# Minibinder variants against a Chlorobiaceae MarR family regulator

The target was a MarR family transcriptional regulator from Chlorobiaceae.

Target sequence: MDSQAYTVKGLLGHELGVTSGVLRKVFASRIREHAKGISPEQLAVLVRLSSGEGFHQNEIAEYVLKDDATITRILDSLEEKGLAGRKRSVEDRRSNIAFITPEGRSLVERVFPLIVDLHKELVSGIDPLDVARVVTILGLVRNNALGLN

Starting minibinder: SGPLAQEVQVGGIRVRVFQLSETRYLAKIRLRVDSKIRDYQAQLTKEEYEEVKEMIQLMNEAGAKGDEGSALEIFLNVLLIVEEAMERERRQ

Predicted complex (target, then binder):
Amino acid sequence: MDSQAYTVKGLLGHELGVTSGVLRKVFASRIREHAKGISPEQLAVLVRLSSGEGFHQNEIAEYVLKDDATITRILDSLEEKGLAGRKRSVEDRRSNIAFITPEGRSLVERVFPLIVDLHKELVSGIDPLDVARVVTILGLVRNNALGLN
Amino acid sequence: SGPLAQEVQVGGIRVRVFQLSETRYLAKIRLRVDSKIRDYQAQLTKEEYEEVKEMIQLMNEAGAKGDEGSALEIFLNVLLIVEEAMERERRQ
Repeated sequence: MDSQAYTVKGLLGHELGVTSGVLRKVFASRIREHAKGISPEQLAVLVRLSSGEGFHQNEIAEYVLKDDATITRILDSLEEKGLAGRKRSVEDRRSNIAFITPEGRSLVERVFPLIVDLHKELVSGIDPLDVARVVTILGLVRNNALGLN
Repeated sequence: SGPLAQEVQVGGIRVRVFQLSETRYLAKIRLRVDSKIRDYQAQLTKEEYEEVKEMIQLMNEAGAKGDEGSALEIFLNVLLIVEEAMERERRQ
């Protein structure tokens, strides 16, 4: 498709894709010195793990809206990096409980203030309530899209 | 403190807002990132309260759907308002 003669600019999916690409670059640049080799998805999992004492994999998958195979790959990577661990559930020996390590906690503590600061920069000049409404709308769109599979 | 006007708890985030008078509100935030707890507290104007109230409602809706990611993203905007209010108090 010739993008110069025919454009999808203004379509929601296109706008989200372009914005996401720019945001990923800015995010990666901001955390580079504190979280080398950590993807946005990996960091999202770490933040979830830091909020509690352990989570079943399906709880993590629901939180980050990823399929189980993707979450397994993320946890494998985090475990290899010493940022997360897994142990078998006492209640269900077929399932594992994922938990954050002290090294993972240290990383989240260093990165979280950077995330807050980046958020302030990205939404500068925008009414905070408008930003919150956009987050809600994106959640609704995401749910509609998931219902089509 | 005065009566509790608004409250949300989702994941490691708790936001409570108390009414102090017709025009003043006290916001208290407790944020647990890991084993460490961060507390934020500031008085809000009525205008700030009305915005925070709506965002708390949006956080509660996200939490009820199990969407803690959206709740966190919305919370960052609540934190912006509360941090601006904290800065205002320091300048006084």

All structures and binding changes described here were predicted by a computational model, and none was observed in an experiment.

## The binder's helices and their neighbouring loops

Trial 1 combined Asp67Trp and Ile81Gly, and predicted binding was weaker than for the starting design, the initial reference. Binder Asp67, in a loop, had formed a salt bridge with target Arg142, while Ile81 in helix 2 had rested against target Pro128. The variant could not be placed reliably on the target. Losing the charge pair, losing the packing or putting a flexible glycine in a helix could each have contributed.

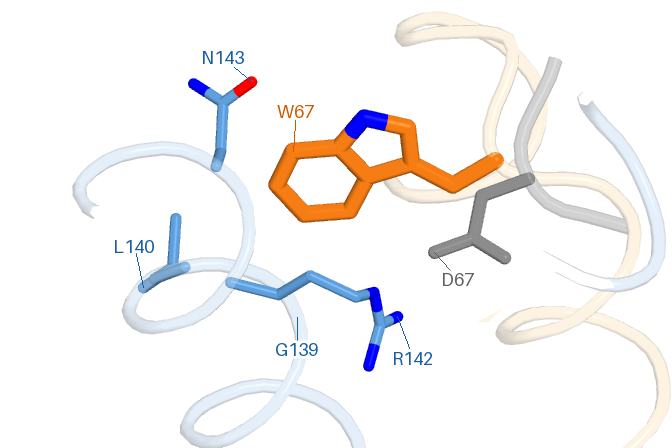
Asp67Trp near target Leu140, Arg142 and Asn143, with the old side chain gray, the new one orange and target residues blue. The close-ups each come from a single predicted structure, whose polar contacts are dashed; the text follows the consensus of the predictions, so the two can differ.

In trial 2, Leu80Ala greatly reduced predicted binding. The leucine, in binder helix 2, had lain against target His119 and Lys120, and no dependable binding arrangement emerged without it. Since alanine suits a helix well, lost nonpolar packing was a likelier cause than a weakened helix.

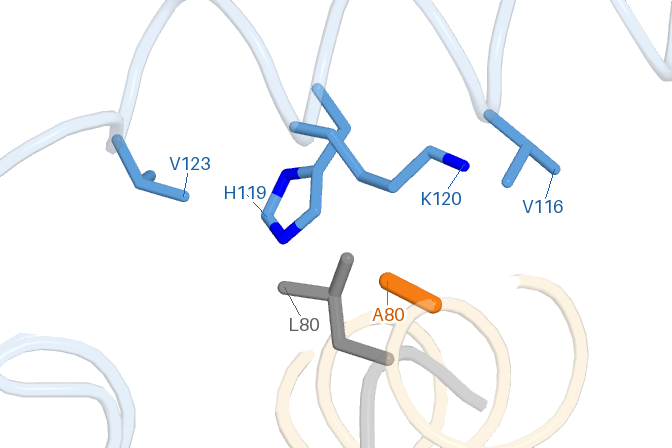
Leu80Ala beside target Val116, His119, Lys120 and Val123.

Met55Val, in trial 3, was strongly disfavored by the calculation. The methionine had reached from binder helix 1 to target Leu129 and Ala132. The modelled complex became uncertain, but valine, which is shorter and branches next to the backbone, probably could not fill the same space.

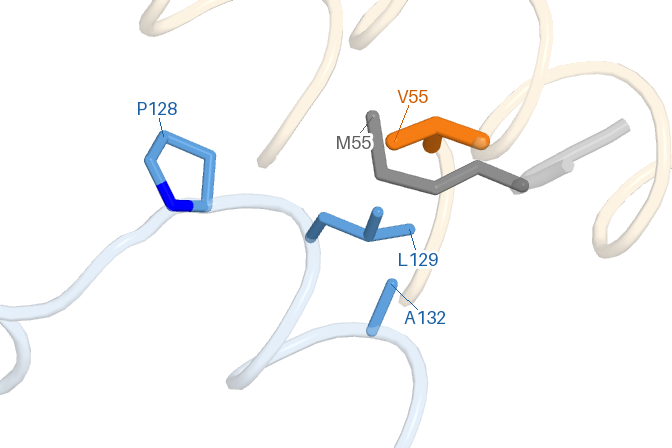
Met55Val with target Pro128, Leu129 and Ala132.

Trial 4 introduced Leu72Phe, and the variant was predicted to bind more tightly. In binder helix 2, the leucine had only grazed target Val47 and Tyr63, whereas the phenylalanine packed against target Phe112. The larger ring appeared to extend a hydrophobic cluster that already included binder Leu31 and Val33. This variant became the reference.

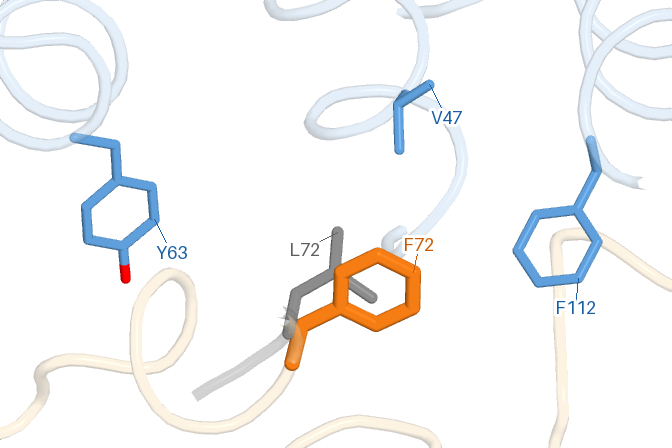
Leu72Phe among target Val47, Tyr63 and Phe112.

Trial 5 paired Asp34Ala with Asn77Ser and was far inferior by the score. Binder Asp34, in a loop, had touched target Arg105 while lying near the like-charged target Glu109. Binder Asn77, in helix 2, had hydrogen-bonded to target His119 and contacted target Pro128 and Val131. Serine may have been too short for that role, but with no trustworthy complex and both mutations made together, the cause remained open.

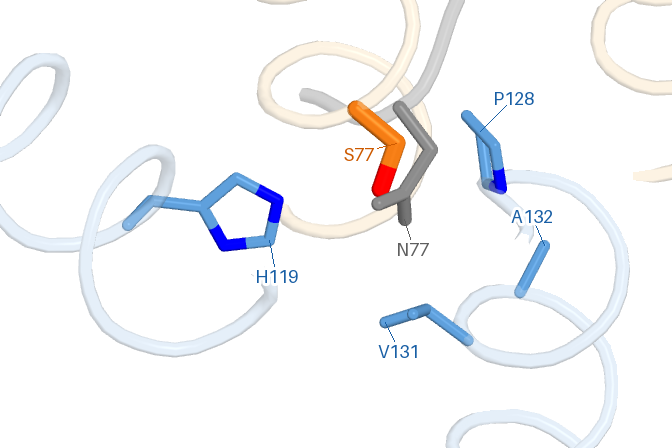
Asn77Ser laid onto the reference pose, near target His119, Pro128 and Val131.

With Met55Leu in trial 6, predicted binding was much weaker. The methionine's contacts with target Leu129 and Ala132 again gave way to an ill-defined complex. Leucine is hydrophobic and close to methionine in size, so this result and the valine one together suggested that the site needed a flexible, unbranched chain.

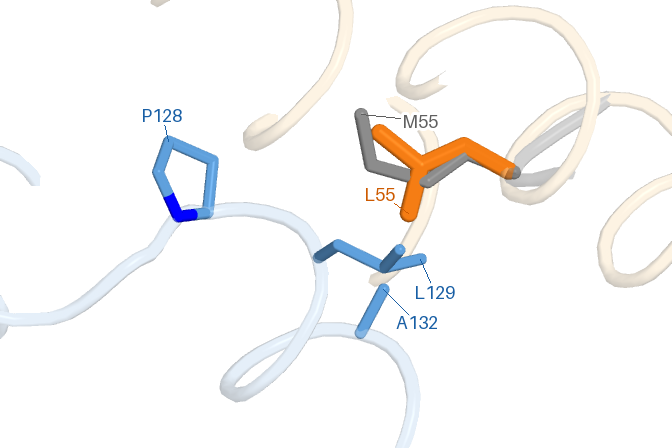
Met55Leu superimposed on the reference pose beside target Pro128, Leu129 and Ala132.

Glu51Pro and Leu58Lys, made together in trial 7, sharply reduced predicted binding. Both lay in binder helix 1, where Glu51 had contacted target Leu129 near target Asp127, and Leu58 had covered target Ala132 and Thr136. The model found no convincing placement. Proline could have distorted the helix, and lysine would have brought a charge to a mostly nonpolar patch, but their effects were not separated.

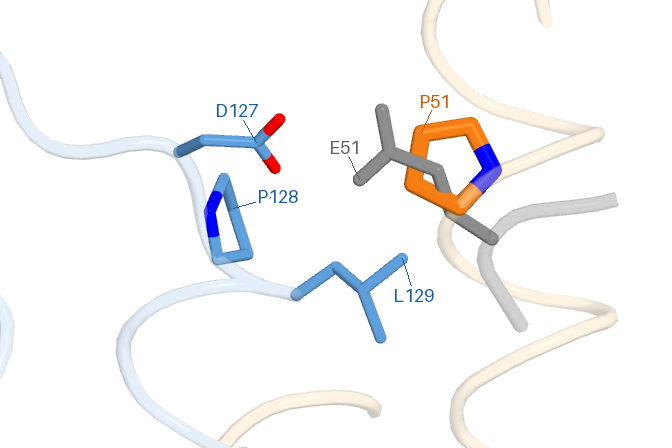
Glu51Pro laid onto the reference pose, with target Asp127, Pro128 and Leu129.

The Leu76Tyr variant of trial 8 was predicted to bind far more weakly. Binder Leu76, in the middle of helix 2, had leaned on target His119. The tyrosine's contacts could not be established, though its rigid ring and polar hydroxyl may have been hard to accommodate there.

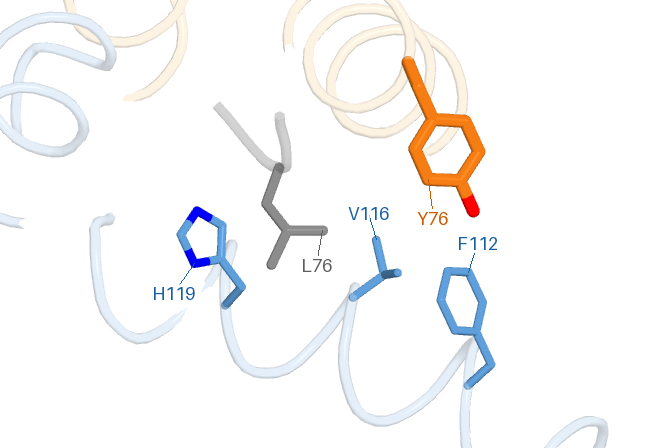
Leu76Tyr overlaid on the reference pose near target Phe112, Val116 and His119.

Trial 9 tested Leu76Arg, which the calculation also heavily disfavored. The leucine's packing against target His119 was replaced by no clear binding mode. Because a flexible, charged chain fared badly just as a rigid ring had, the position seemed to prefer a compact, nonpolar residue.

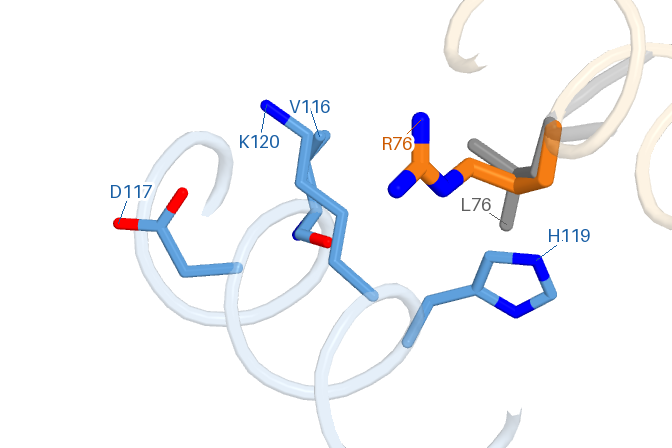
Leu76Arg overlaid on the reference pose near target Val116, Asp117, His119 and Lys120.

## The charged edges of the interface

In trial 10, Ser35Trp left predicted binding essentially unchanged. The serine, in the loop between binder strands 3 and 4, had only brushed target Arg105. Tryptophan lay against target Glu53 and Arg105, and binder Leu79 gained contact with target Val116. The added contacts brought no evident benefit, and the mutation was not kept.

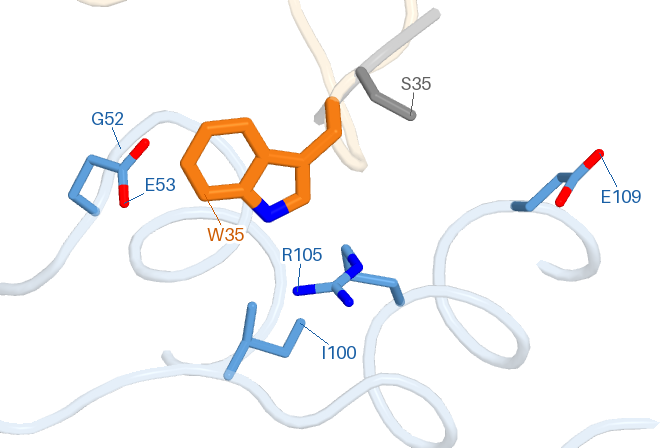
Ser35Trp with target Glu53, Ile100, Arg105 and Glu109.

Glu51Lys improved predicted binding in trial 11. The glutamate in binder helix 1 had placed a negative charge close to target Asp127. Lysine formed a salt bridge with that aspartate and kept the packing against target Leu129. Turning repulsion into attraction plausibly outweighed the loss of a salt bridge elsewhere, between binder Glu83 and target Lys120. The reference now carried Glu51Lys and Leu72Phe.

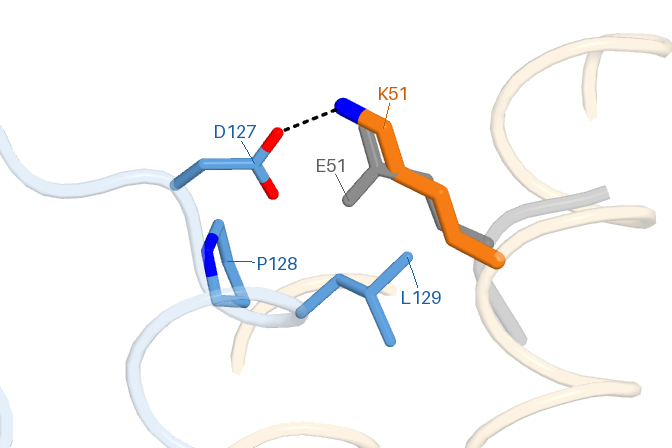
Glu51Lys next to target Asp127, Pro128 and Leu129.

Trial 12 made Asp34Ala alone, and predicted binding was greatly reduced. In this reference, binder Asp34 had formed a salt bridge with target Arg105, despite the nearby target Glu109. Alanine held no lasting contact, and the binder shifted. Binder Leu31 and Val33 came away from target Phe112, and binder Leu80 from target His119. New contacts of binder Met55, Leu58 and Glu83 with target Pro128, Arg133 and Lys120, respectively, evidently did not compensate. The loop thus appeared to help position the strands, and this mutation could have sufficed for the loss in trial 5.

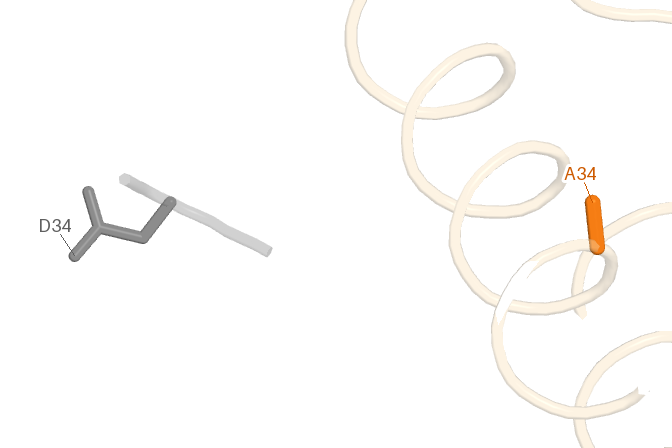
Asp34Ala with the earlier binder laid onto the new pose and no target residue near enough to draw.

Arg38Tyr, in trial 13, was about level with the reference by the score. The arginine in binder strand 4 had made no persistent target contact, and tyrosine only skimmed target Glu109 and Pro113. Elsewhere, binder Ser35 gained a backbone hydrogen bond to target Glu109, and binder Leu80 reached target Pro128, without apparent benefit. Arginine was retained.

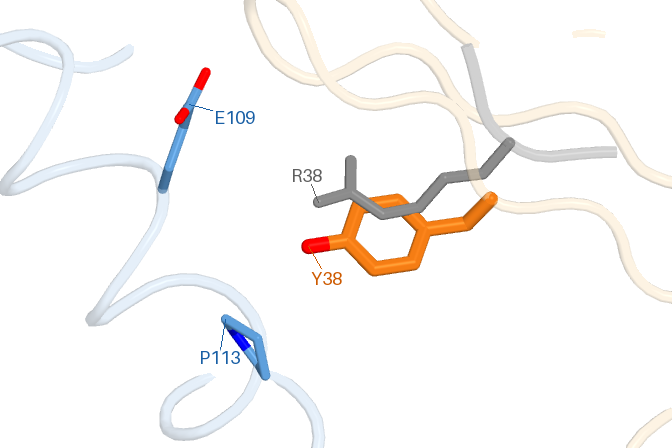
Arg38Tyr near target Glu109 and Pro113.

## The surfaces around target Val135, Arg105 and Phe112

Trial 14 tested Glu73Ala, and predicted binding stayed about the same. In binder helix 2, alanine contacted target Val135 as glutamate had, suggesting that the carboxylate was dispensable. Binder Leu80 picked up target Pro128, and binder Glu83 regained its salt bridge with target Lys120. The reference did not change.

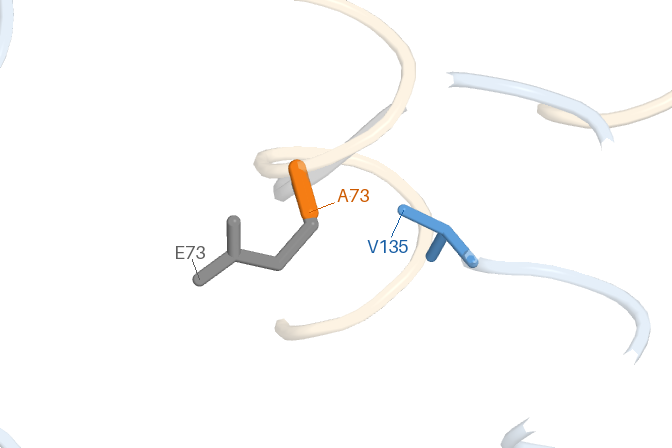
Glu73Ala beside target Val135.

Ile74Tyr made predicted binding far weaker in trial 15. The isoleucine, also in binder helix 2, had nestled against target Ala132 and Val135, and the variant had no well-defined position on the target. Small side chains like these let helices approach closely, which probably left too little room for tyrosine.

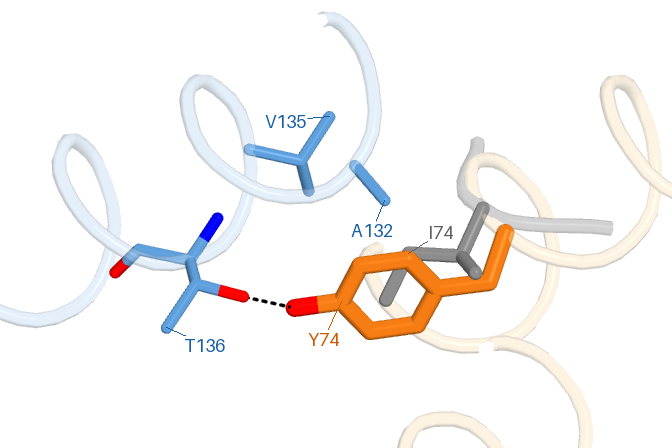
Ile74Tyr with target Ala132, Val135 and Thr136.

Trial 16 combined Asp34Gly with Glu73Ala and was favored by the calculation. In the binder loop, glycine replaced the aspartate's salt bridge to target Arg105 with a backbone hydrogen bond, and removed the negative charge near target Glu109. Binder Ser35 gained a backbone hydrogen bond to that glutamate, binder Val33 reached target Val108, and binder Ala73 still touched target Val135.

Since Glu73Ala alone had been neutral, Asp34Gly was the likelier source of the gain, although a joint effect was possible. Charge removal could not be the whole explanation, because alanine at position 34 had also removed it and was strongly disfavored. Glycine can adopt backbone angles that are costly for alanine, which may have let the loop settle against the target. Both mutations entered the reference.

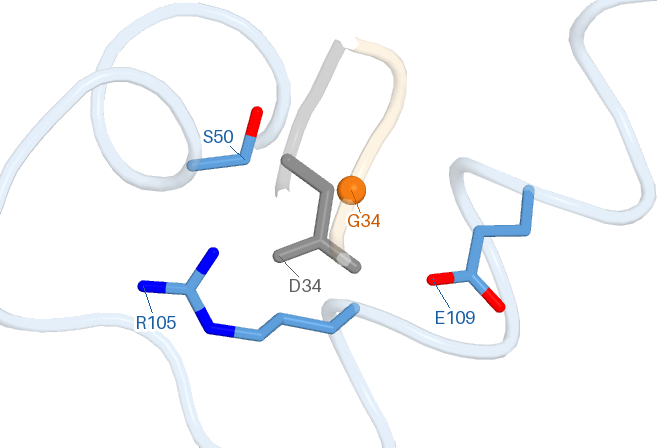
Asp34Gly near target Ser50, Arg105 and Glu109.

In trial 17, Lys65Ile with Leu76His was predicted to bind much more weakly. Binder Lys65, in helix 1, had made glancing contact with target Leu140, and isoleucine made none that persisted. Binder His76 kept the leucine's contact with target His119 and added target Phe112, while binder Glu83 paired again with target Lys120. These contacts did not explain the loss. A penalty for polarity at position 76 would fit the tyrosine and arginine results, but Leu76His was not tested alone.

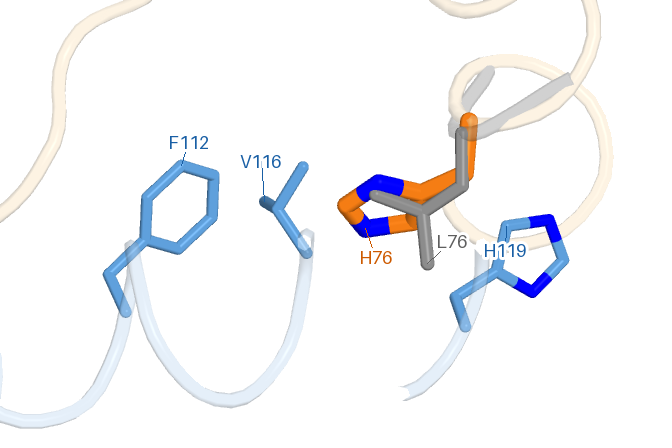
Leu76His among target Phe112, Val116 and His119.

Arg38Lys, in trial 18, made no appreciable difference to predicted binding. In this reference the arginine on binder strand 4 lay against target Phe112, and lysine did the same. Either long, positively charged chain seemed adequate, and the reference stood.

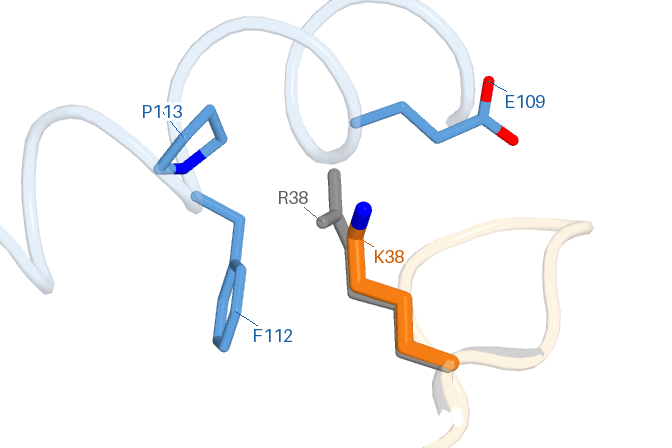
Arg38Lys with target Glu109, Phe112 and Pro113.

## The interface as a whole

The best design was that of trial 16, carrying Asp34Gly, Glu51Lys, Leu72Phe and Glu73Ala. It was far superior to the start by the score, and its interface was modelled with confidence.

Final sequence: SGPLAQEVQVGGIRVRVFQLSETRYLAKIRLRVGSKIRDYQAQLTKEEYEKVKEMIQLMNEAGAKGDEGSAFAIFLNVLLIVEEAMERERRQ

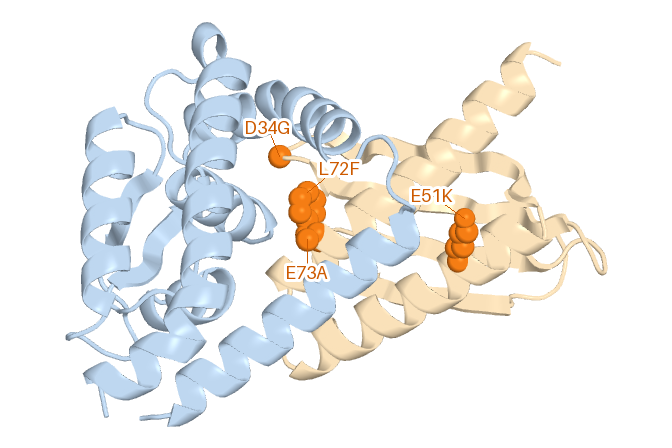
The final complex, with the target pale blue, the binder pale orange and the side chains that differ from the start as orange spheres.

The predictions favored a closely fitted nonpolar core on the binder's helices: unbranched Met55 against target Leu129 and Ala132, Ile74 against target Ala132 and Val135, and Leu76 and Leu80 against target His119. They also favored an aromatic ring at binder position 72, joining binder Leu31 and Val33 around target Phe112. Binder Leu58, Asp67, Asn77 and Ile81 were changed only in disfavored pairs, so keeping them was prudent, though their individual importance remained unknown.

At the edges, the calculation preferred a positive charge at binder position 51, facing target Asp127, and glycine at position 34, tested alongside Ala73, in a loop whose backbone bonded to target Arg105 and Glu109. Binder positions 35, 38 and 73 tolerated the single mutations tried, without gain. The predictions argued against branched replacements for binder Met55, tyrosine at 74, bulkier or more polar residues at 76, and alanine at 34 or 80.